Side-chain swaps in a minibinder against a helix-turn-helix regulator

A tryptophan, with its broad double ring, was the most distinctive residue of the largely helical site considered here. It belonged to the target, a helix-turn-helix transcriptional regulator from Pseudomonadota, and the binder was a helical miniprotein of 91 residues.

Target sequence: MTDRTTQFRAFSSEARLTILGWLADPRSRFGGQESADPVETGVCISLIAQAMGVAQPTASRHVDMLRQAGFVSLTRSRGWTYAKRDEAVIADFMTWLAQRVGPQRPGPTAEIRSESPREADGRSPRAGRQVR

Starting binder: SERARAAALFSKKLNSGFERFLDEEERIEREGPPDAPEKLWQLSRGFGRLLLGAFAASSAFRKGEISFAEFRRRMEALARAFLEVIRRLQA

Folding the sequences together gives this model.
């Protein structure tokens, strides 16, 4: 797990947030990927670069910042590198950030809810492999 | 290009604000004043305004709704406003 400073640095870029958004529904933009299933395996870095309209090293640098934050995992297969979201890490960070962005003023009634943490929709633990 | 300069300014101000946020949060927790919960709430609210304002300004610039000069003005004003929140918490 990375620290919150690393995570916030990765988060504080419209380009990197765009990448995360695309990876949230990869079939919508990358359904034509033939080398591997974009949902099961992830989206190839070259296709991310193409969608961004940038050179592949630029896209790779953005994706690596997301990987360092834990927001994506990388899988290398047959010479291609694929990026896939880590939903548990993203949900954990978004919950932490939401508590900072606008919590209600402290008071006893604001803390009386289910004792179980609420999970973000779509959050699940995943076993990912990183290829670097 | 103005696009690259805007991205750099956006990242610089948000990361600087976040580091100031973490430093002030640590200071309040370490000092433990009787009103720490209220101070932490005010700090979080101030940082949230910086975040939301910065993303709104970036979106407006990317869509061509404001110039780079206006984008820079808004980013600098947002950063200044957050530093003022911190200054008040330290007084």
């Amino acid at each position: 797990m990375t620290d919150r400073t690393t995570q916030f640095r990765a988060f504080s870029s419209e380009a990197r947030l765009t990448i995360l958004g695309w990876l949230a529904d990869p079939r919508s933009r990358f359904g034509g990927q033939e080398s591997a299933d974009p949902v099961e395996t992830g989206v190839c870095i070259s296709l991310i670069a193409q969608a961004m309209g940038v050179a592949q090293p630029t896209a790779s640098r953005h994706v690596d910042m997301l990987r360092q934050a834990g927001f994506v995992s990388l899988t290398r297969s047959r010479g291609w590198t694929y990026a896939k979201r880590d939903e548990a890490v993203i949900a954990d960070f978004m919950t932490w950030l939401a508590q900072r962005v606008g919590p209600q003023r402290p008071g006893p009634t604001a803390e009386i809810r289910s004792e179980s943490p609420r999970e973000a929709d779509g959050r699940s633990p995943r076993a990912g492999r990183q290829v670097r | 290009s103005e696009r690259a300069r805007a991205a750099a300014l956006f990242s610089k101000k948000l990361n600087s604000g976040f580091e100031r946020f973490l430093d002030e949060e640590e200071r309040i927790e370490r000092e433990g004043p009787p009103d720490a919960p209220e101070k932490l709430w005010q700090l979080s609210r101030g940082f949230g305004r910086l975040l939301l304002g910065a993303f709104a300004a970036s979106s407006a610039f990317r869509k061509g709704e404001i110039s780079f000069a206006e984008f820079r003005r808004r980013m600098e004003a947002l950063a200044r406003a957050f530093l003022e929140v911190i200054r008040r918490l330290q007084a």

All structures and outcomes were computed, so statements about binding describe the quality of a predicted interface and rest on no experiment. Each mutant was made from the best design so far, called the reference, and ranked against it. Swaps always refer to binder residues, and a plus sign joins swaps made together. The starting binder served as the first reference.

1. L51P+F55Y changed two hydrophobic residues a turn apart in binder helix 2. Their original contacts were unknown, because the starting binder could not be placed reliably on the target. The pair was predicted to impair binding, and the placement remained uncertain. Proline lacks the backbone NH that a helix uses for hydrogen bonding, and tyrosine adds a hydroxyl that is costly to bury, so either swap could have been responsible.

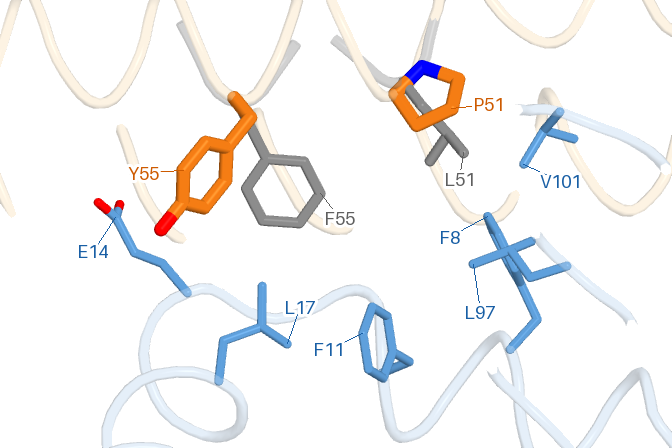
L51P+F55Y is shown with target F8, F11, E14, L17, L97 and V101, with old side chains in gray, new ones in orange and target residues in blue. Only one of the repeated predictions is pictured each time, with dashes for its possible hydrogen bonds; only those that persist from model to model count as bonds in the text.

2. F18L replaced an aromatic ring in helix 1, whose partners were likewise undefined, with a smaller, branched hydrocarbon. Predicted affinity decreased. The mutant gave no dependable pose to inspect, but the result suggested that hydrophobic character alone was not enough at this position.

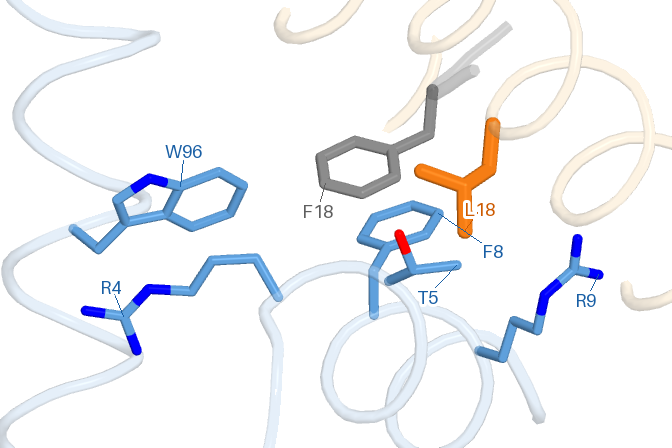
F18L is shown with target R4, T5, F8, R9 and W96.

3. N15D turned a neutral amide in helix 1, with no assignable contacts, into a carboxylate of nearly the same shape. This mutant was expected to be a weaker binder, and its position on the target was unresolved. Aspartate brings a negative charge and gives up the side chain's ability to donate a hydrogen bond, either of which may have mattered.

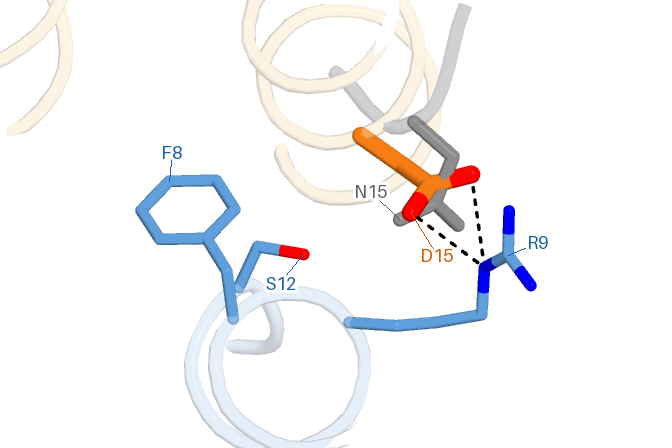
N15D appears beside target F8, R9 and S12.

4. F21H+E38K put a smaller, more polar ring in helix 1 and reversed a charge in helix 2. Neither original residue had an established partner. The result was a predicted loss. With no trustworthy complex before or after, the effects of the ring and the charge could not be explained or separated.

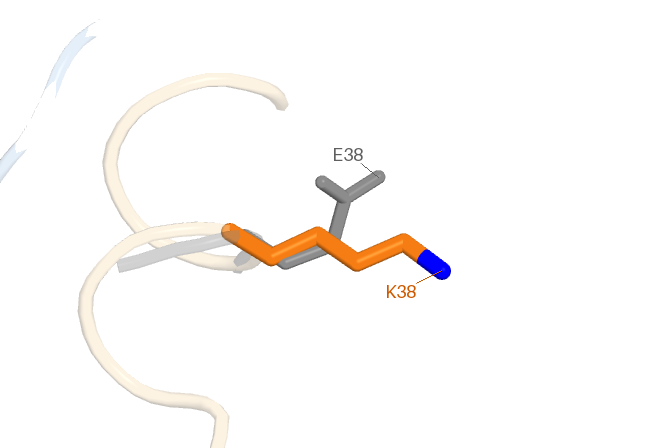
E38K is shown with the old binder laid onto the new pose and no target residue near enough to draw.

5. F18N exchanged the helix 1 phenylalanine, still without defined contacts, for a small polar amide. The swap was predicted to impair binding, and again no reliable pose emerged. As with leucine, removal of the large aromatic surface was a plausible cause.

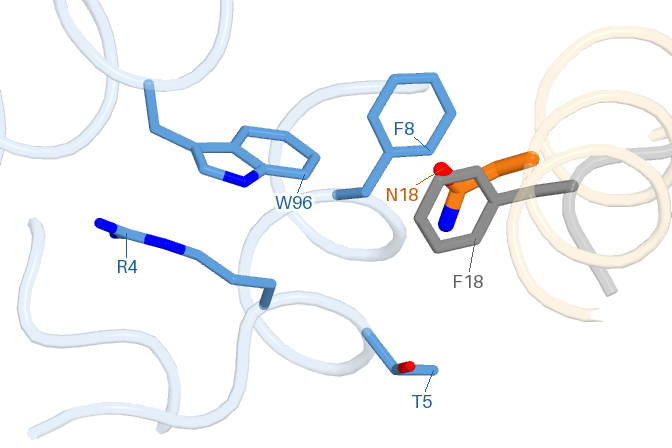
F18N is drawn with target R4, T5, F8 and W96.

6. L52A trimmed a helix 2 leucine of unknown contacts to a methyl group. The modelled interface improved greatly, and the binder now took up a well-defined position. A52 itself made no persistent contact with the target, so its own interactions did not explain the gain. Perhaps the larger leucine had obstructed the approach to the target or the packing of the binder's helices. L52A was carried forward in the new reference.

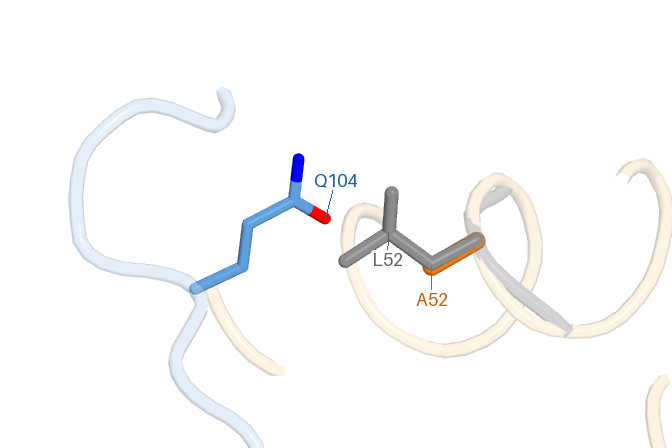
L52A is shown near target Q104, with the old binder laid onto the new pose.

7. L14F+N15Q enlarged two neighbors in helix 1. In the reference, binder L14 lay against target F8 and S12, while binder N15 rested on target R9 and hydrogen-bonded to target S12. Predicted affinity decreased sharply, and the binder could no longer be placed with confidence. A bulkier ring may have crowded this patch, or the longer amide may have overshot its hydrogen-bond partner, but the paired swaps did not distinguish these possibilities.

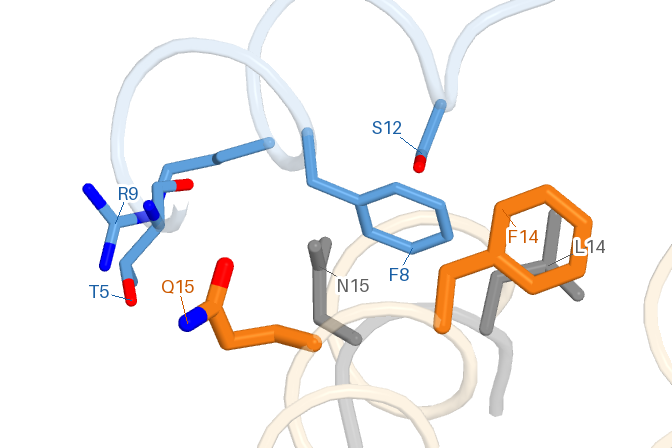
L14F+N15Q is shown with target T5, F8, R9 and S12.

8. L51W introduced an indole in helix 2, where leucine had nestled against target F8 and V101. A large predicted loss followed. W51 touched target F8 and L97, and binder S11 and W41 gained hydrogen bonds to the backbone of target S12 and R105, respectively. However, binder F55 lost its packing against target F11. The bulky ring probably disturbed the fit of the neighboring hydrophobic surface, at a cost that the new hydrogen bonds did not repay.

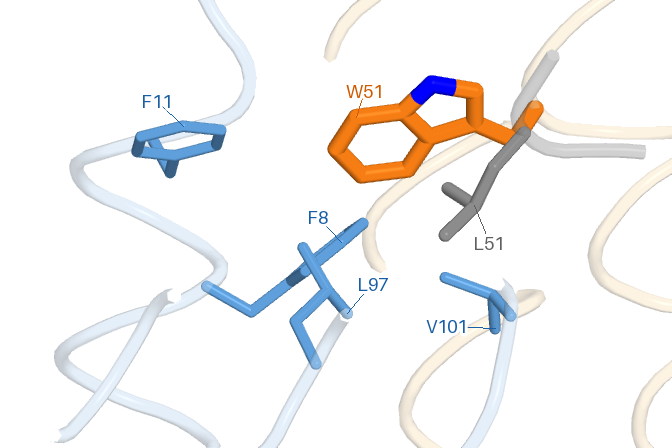
L51W appears among target F8, F11, L97 and V101.

9. S59R placed a long, positively charged side chain in helix 2, where serine had only grazed target E14. The mutant was expected to be a stronger binder. Its pose shifted, yet R59 formed no lasting contact with the target, leaving the gain without a direct structural explanation. Longer-range attraction to the acidic target E14 was one possibility. S59R joined L52A in the reference.

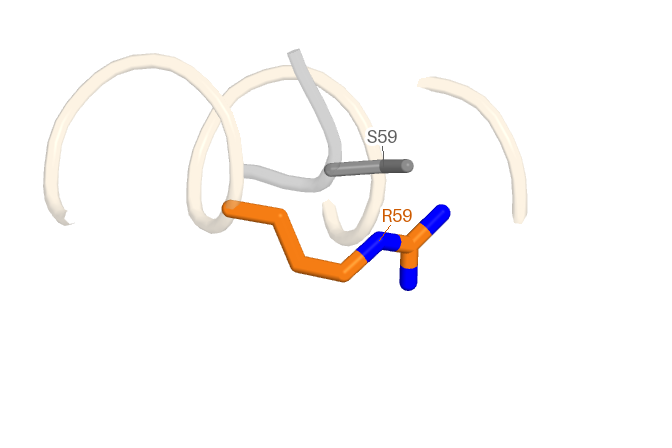
S59R is shown with no target residue close enough to be drawn.

10. F18Y+R88V added a hydroxyl to the helix 1 ring that packed against target R4, T5, F8 and W96, and replaced a helix 3 arginine that had no stable target contact. The modelled interface deteriorated markedly. In a shifted pose, Y18 retained target T5, F8 and W96 but not R4. Binder F10 gained contact with target E14, and binder S11 hydrogen-bonded to the backbone of target S12, while binder L22 and F55 parted from target W96 and E14, respectively. Making room for the hydroxyl may have displaced the binder, although valine, a poor helix former, could also have contributed.

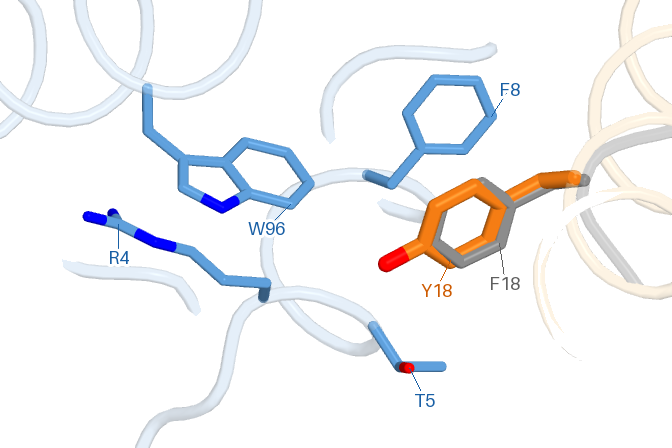
F18Y is shown with target R4, T5, F8 and W96, with the old binder laid onto the new pose.

11. F18V put a short, beta-branched side chain in place of the same ring, amid target R4, T5, F8 and W96. It was predicted to impair binding severely, and no credible pose remained. Valine probably could not span the surface between target F8 and W96. Taken with the leucine, asparagine and tyrosine mutants, this pointed to a preference for a large, flat and wholly nonpolar side chain.

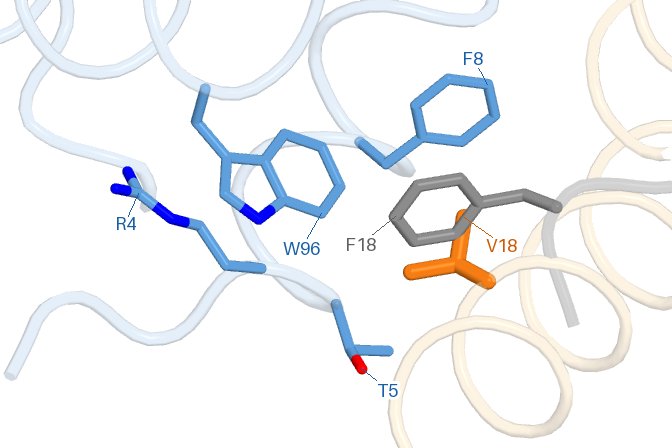
F18V is drawn among target R4, T5, F8 and W96.

12. F55A removed the helix 2 ring that lay across target F11, E14 and L17. The predicted loss was large, and the binder's placement became uncertain. A methyl group could hardly cover the same area, so the likely cause was the loss of nonpolar packing on this part of the target.

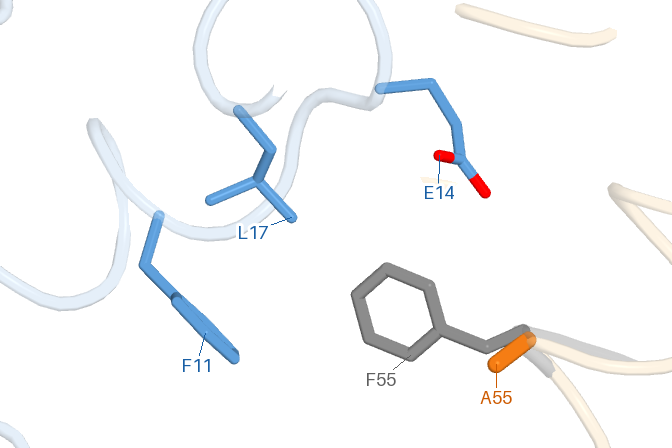
F55A is shown with target F11, E14 and L17, with the mutant laid onto the earlier design's pose.

13. L22F substituted an aromatic ring for the helix 1 leucine that leaned on target W96. This mutant was expected to be a much weaker binder, and it had no well-defined pose. Although aromatic rings often pack well together, the space beside the target tryptophan may have been too tight or poorly shaped for a rigid phenyl group.

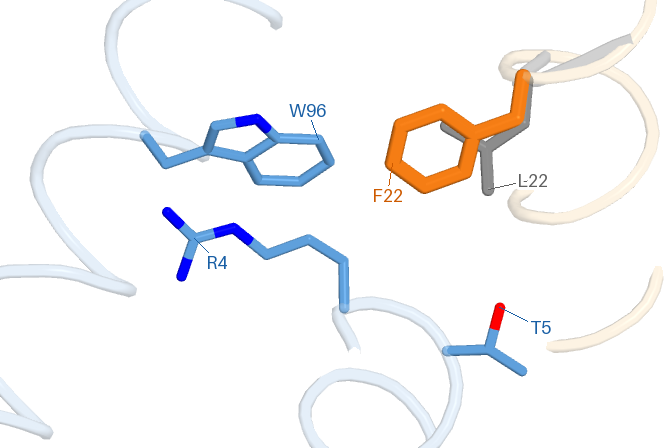
L22F is shown with target R4, T5 and W96, with the mutant superimposed on the earlier design's pose.

14. N15G deleted the helix 1 side chain that touched target R9 and hydrogen-bonded to target S12. Predicted affinity decreased steeply, and the arrangement of the complex became unreliable. Glycine could supply neither side-chain interaction and may also have loosened the helix. Since the aspartate and glutamine mutants had also fared poorly, the latter with a second swap, the position appeared to favor a neutral amide of asparagine's length.

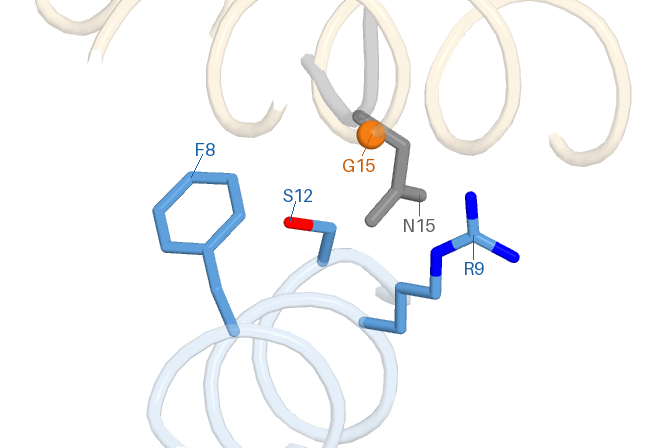
N15G appears with target F8, R9 and S12.

15. L22V shortened the leucine next to target W96 while keeping the position aliphatic. The modelled interface deteriorated. The pose shifted, and V22 had no consistent contact with the target, probably because it lacked the reach. With both a larger and a smaller hydrophobic residue disfavored, leucine seemed to match the available space.

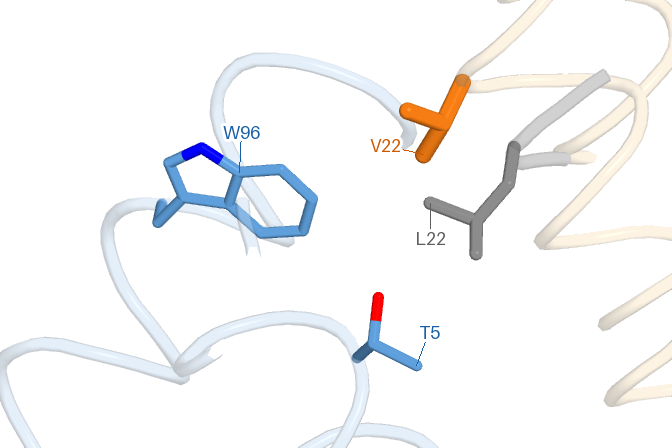
L22V is drawn beside target T5 and W96.

16. F21A+G48N removed a helix 1 ring that packed against target R100 and added a side chain in helix 2, where glycine had just brushed target V101. Together they brought a large predicted loss and left no dependable pose. Alanine may have given up useful packing along the arginine, or asparagine may have intruded where the two proteins came close. Neither swap was tested alone.

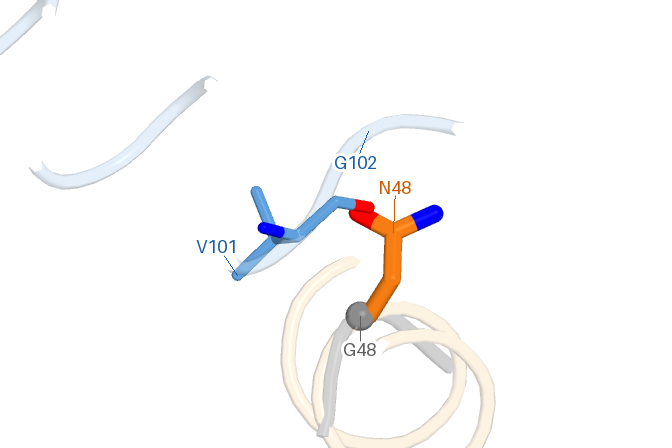
G48N is shown near target V101 and G102, with the mutant laid onto the earlier design's pose.

17. Q42R+S44G altered two polar residues in helix 2. Binder Q42 had no regular target partner, whereas binder S44 hydrogen-bonded to the backbone of target R100. Predicted affinity increased, and both swaps were kept. R42 also lacked a steady partner, and G44 only skimmed target R100 and V101. Elsewhere, binder P37 gained packing against target P106, binder W41 formed a hydrogen bond to the backbone of target P103, and binder L51 traded target V101 for L97. Removing the serine side chain may have let helix 2 settle against the target loop, but the credit could not be divided between the swaps.

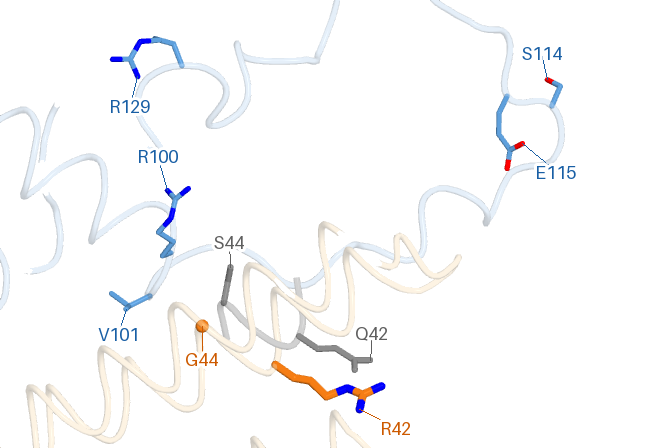
Q42R+S44G is shown with target R100, V101, S114, E115 and R129.

The best design of the series was mutant 17, which carried Q42R+S44G+L52A+S59R. It had a confidently modelled interface and was expected to be a far stronger binder than the starting design.

Final binder: SERARAAALFSKKLNSGFERFLDEEERIEREGPPDAPEKLWRLGRGFGRLLAGAFAASRAFRKGEISFAEFRRRMEALARAFLEVIRRLQA

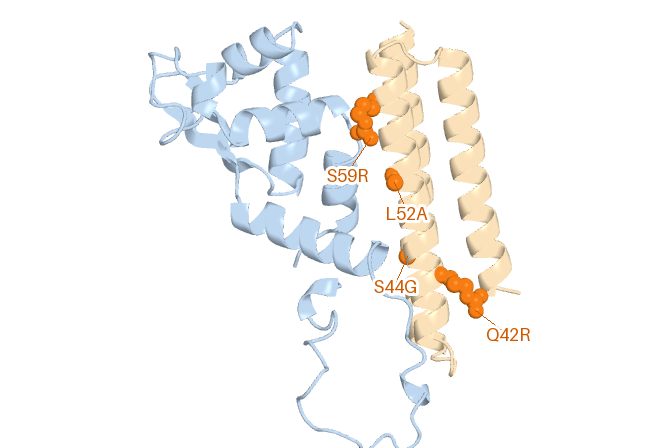
The whole final complex is shown with the target in pale blue, the binder in pale orange and the side chains that differ from the start as orange spheres.

Overall, the predictions favored a closely fitted hydrophobic face built from binder helices 1 and 2. On helix 1, they preferred phenylalanine at position 18, against target R4, F8 and W96, and leucine at position 22, beside target W96. Position 15 suited a short, neutral amide that packed against target F8 and R9 and hydrogen-bonded to target S12. On helix 2, they favored a medium-sized aliphatic residue at position 51, against target F8 and L97, and a phenyl ring at position 55, over target F11, E14 and L17. Binder L14, on target F8 and S12, and binder F21, on target R100, extended this face, although each had been varied only in a pair.

Other contacts in the final model were not tested individually. Binder F10 touched target S12, binder F47 met target F8 and V101, and binder P37 and W41 engaged the target loop from P103 to P106. Binder E25 and E38 formed salt bridges with target R100 and R105, respectively, and binder S58 hydrogen-bonded to target E14.

The predictions disfavored mutants that shrank, enlarged or added polarity to the central hydrophobic side chains, even when new hydrogen bonds appeared elsewhere. Predicted gains came instead from residues with little or no direct target contact. For this target, the models therefore favored keeping the binder's phenylalanines, leucines and asparagine at the contact face, supported by a small side chain at position 52, arginine at 59, and glycine at 44 together with arginine at 42.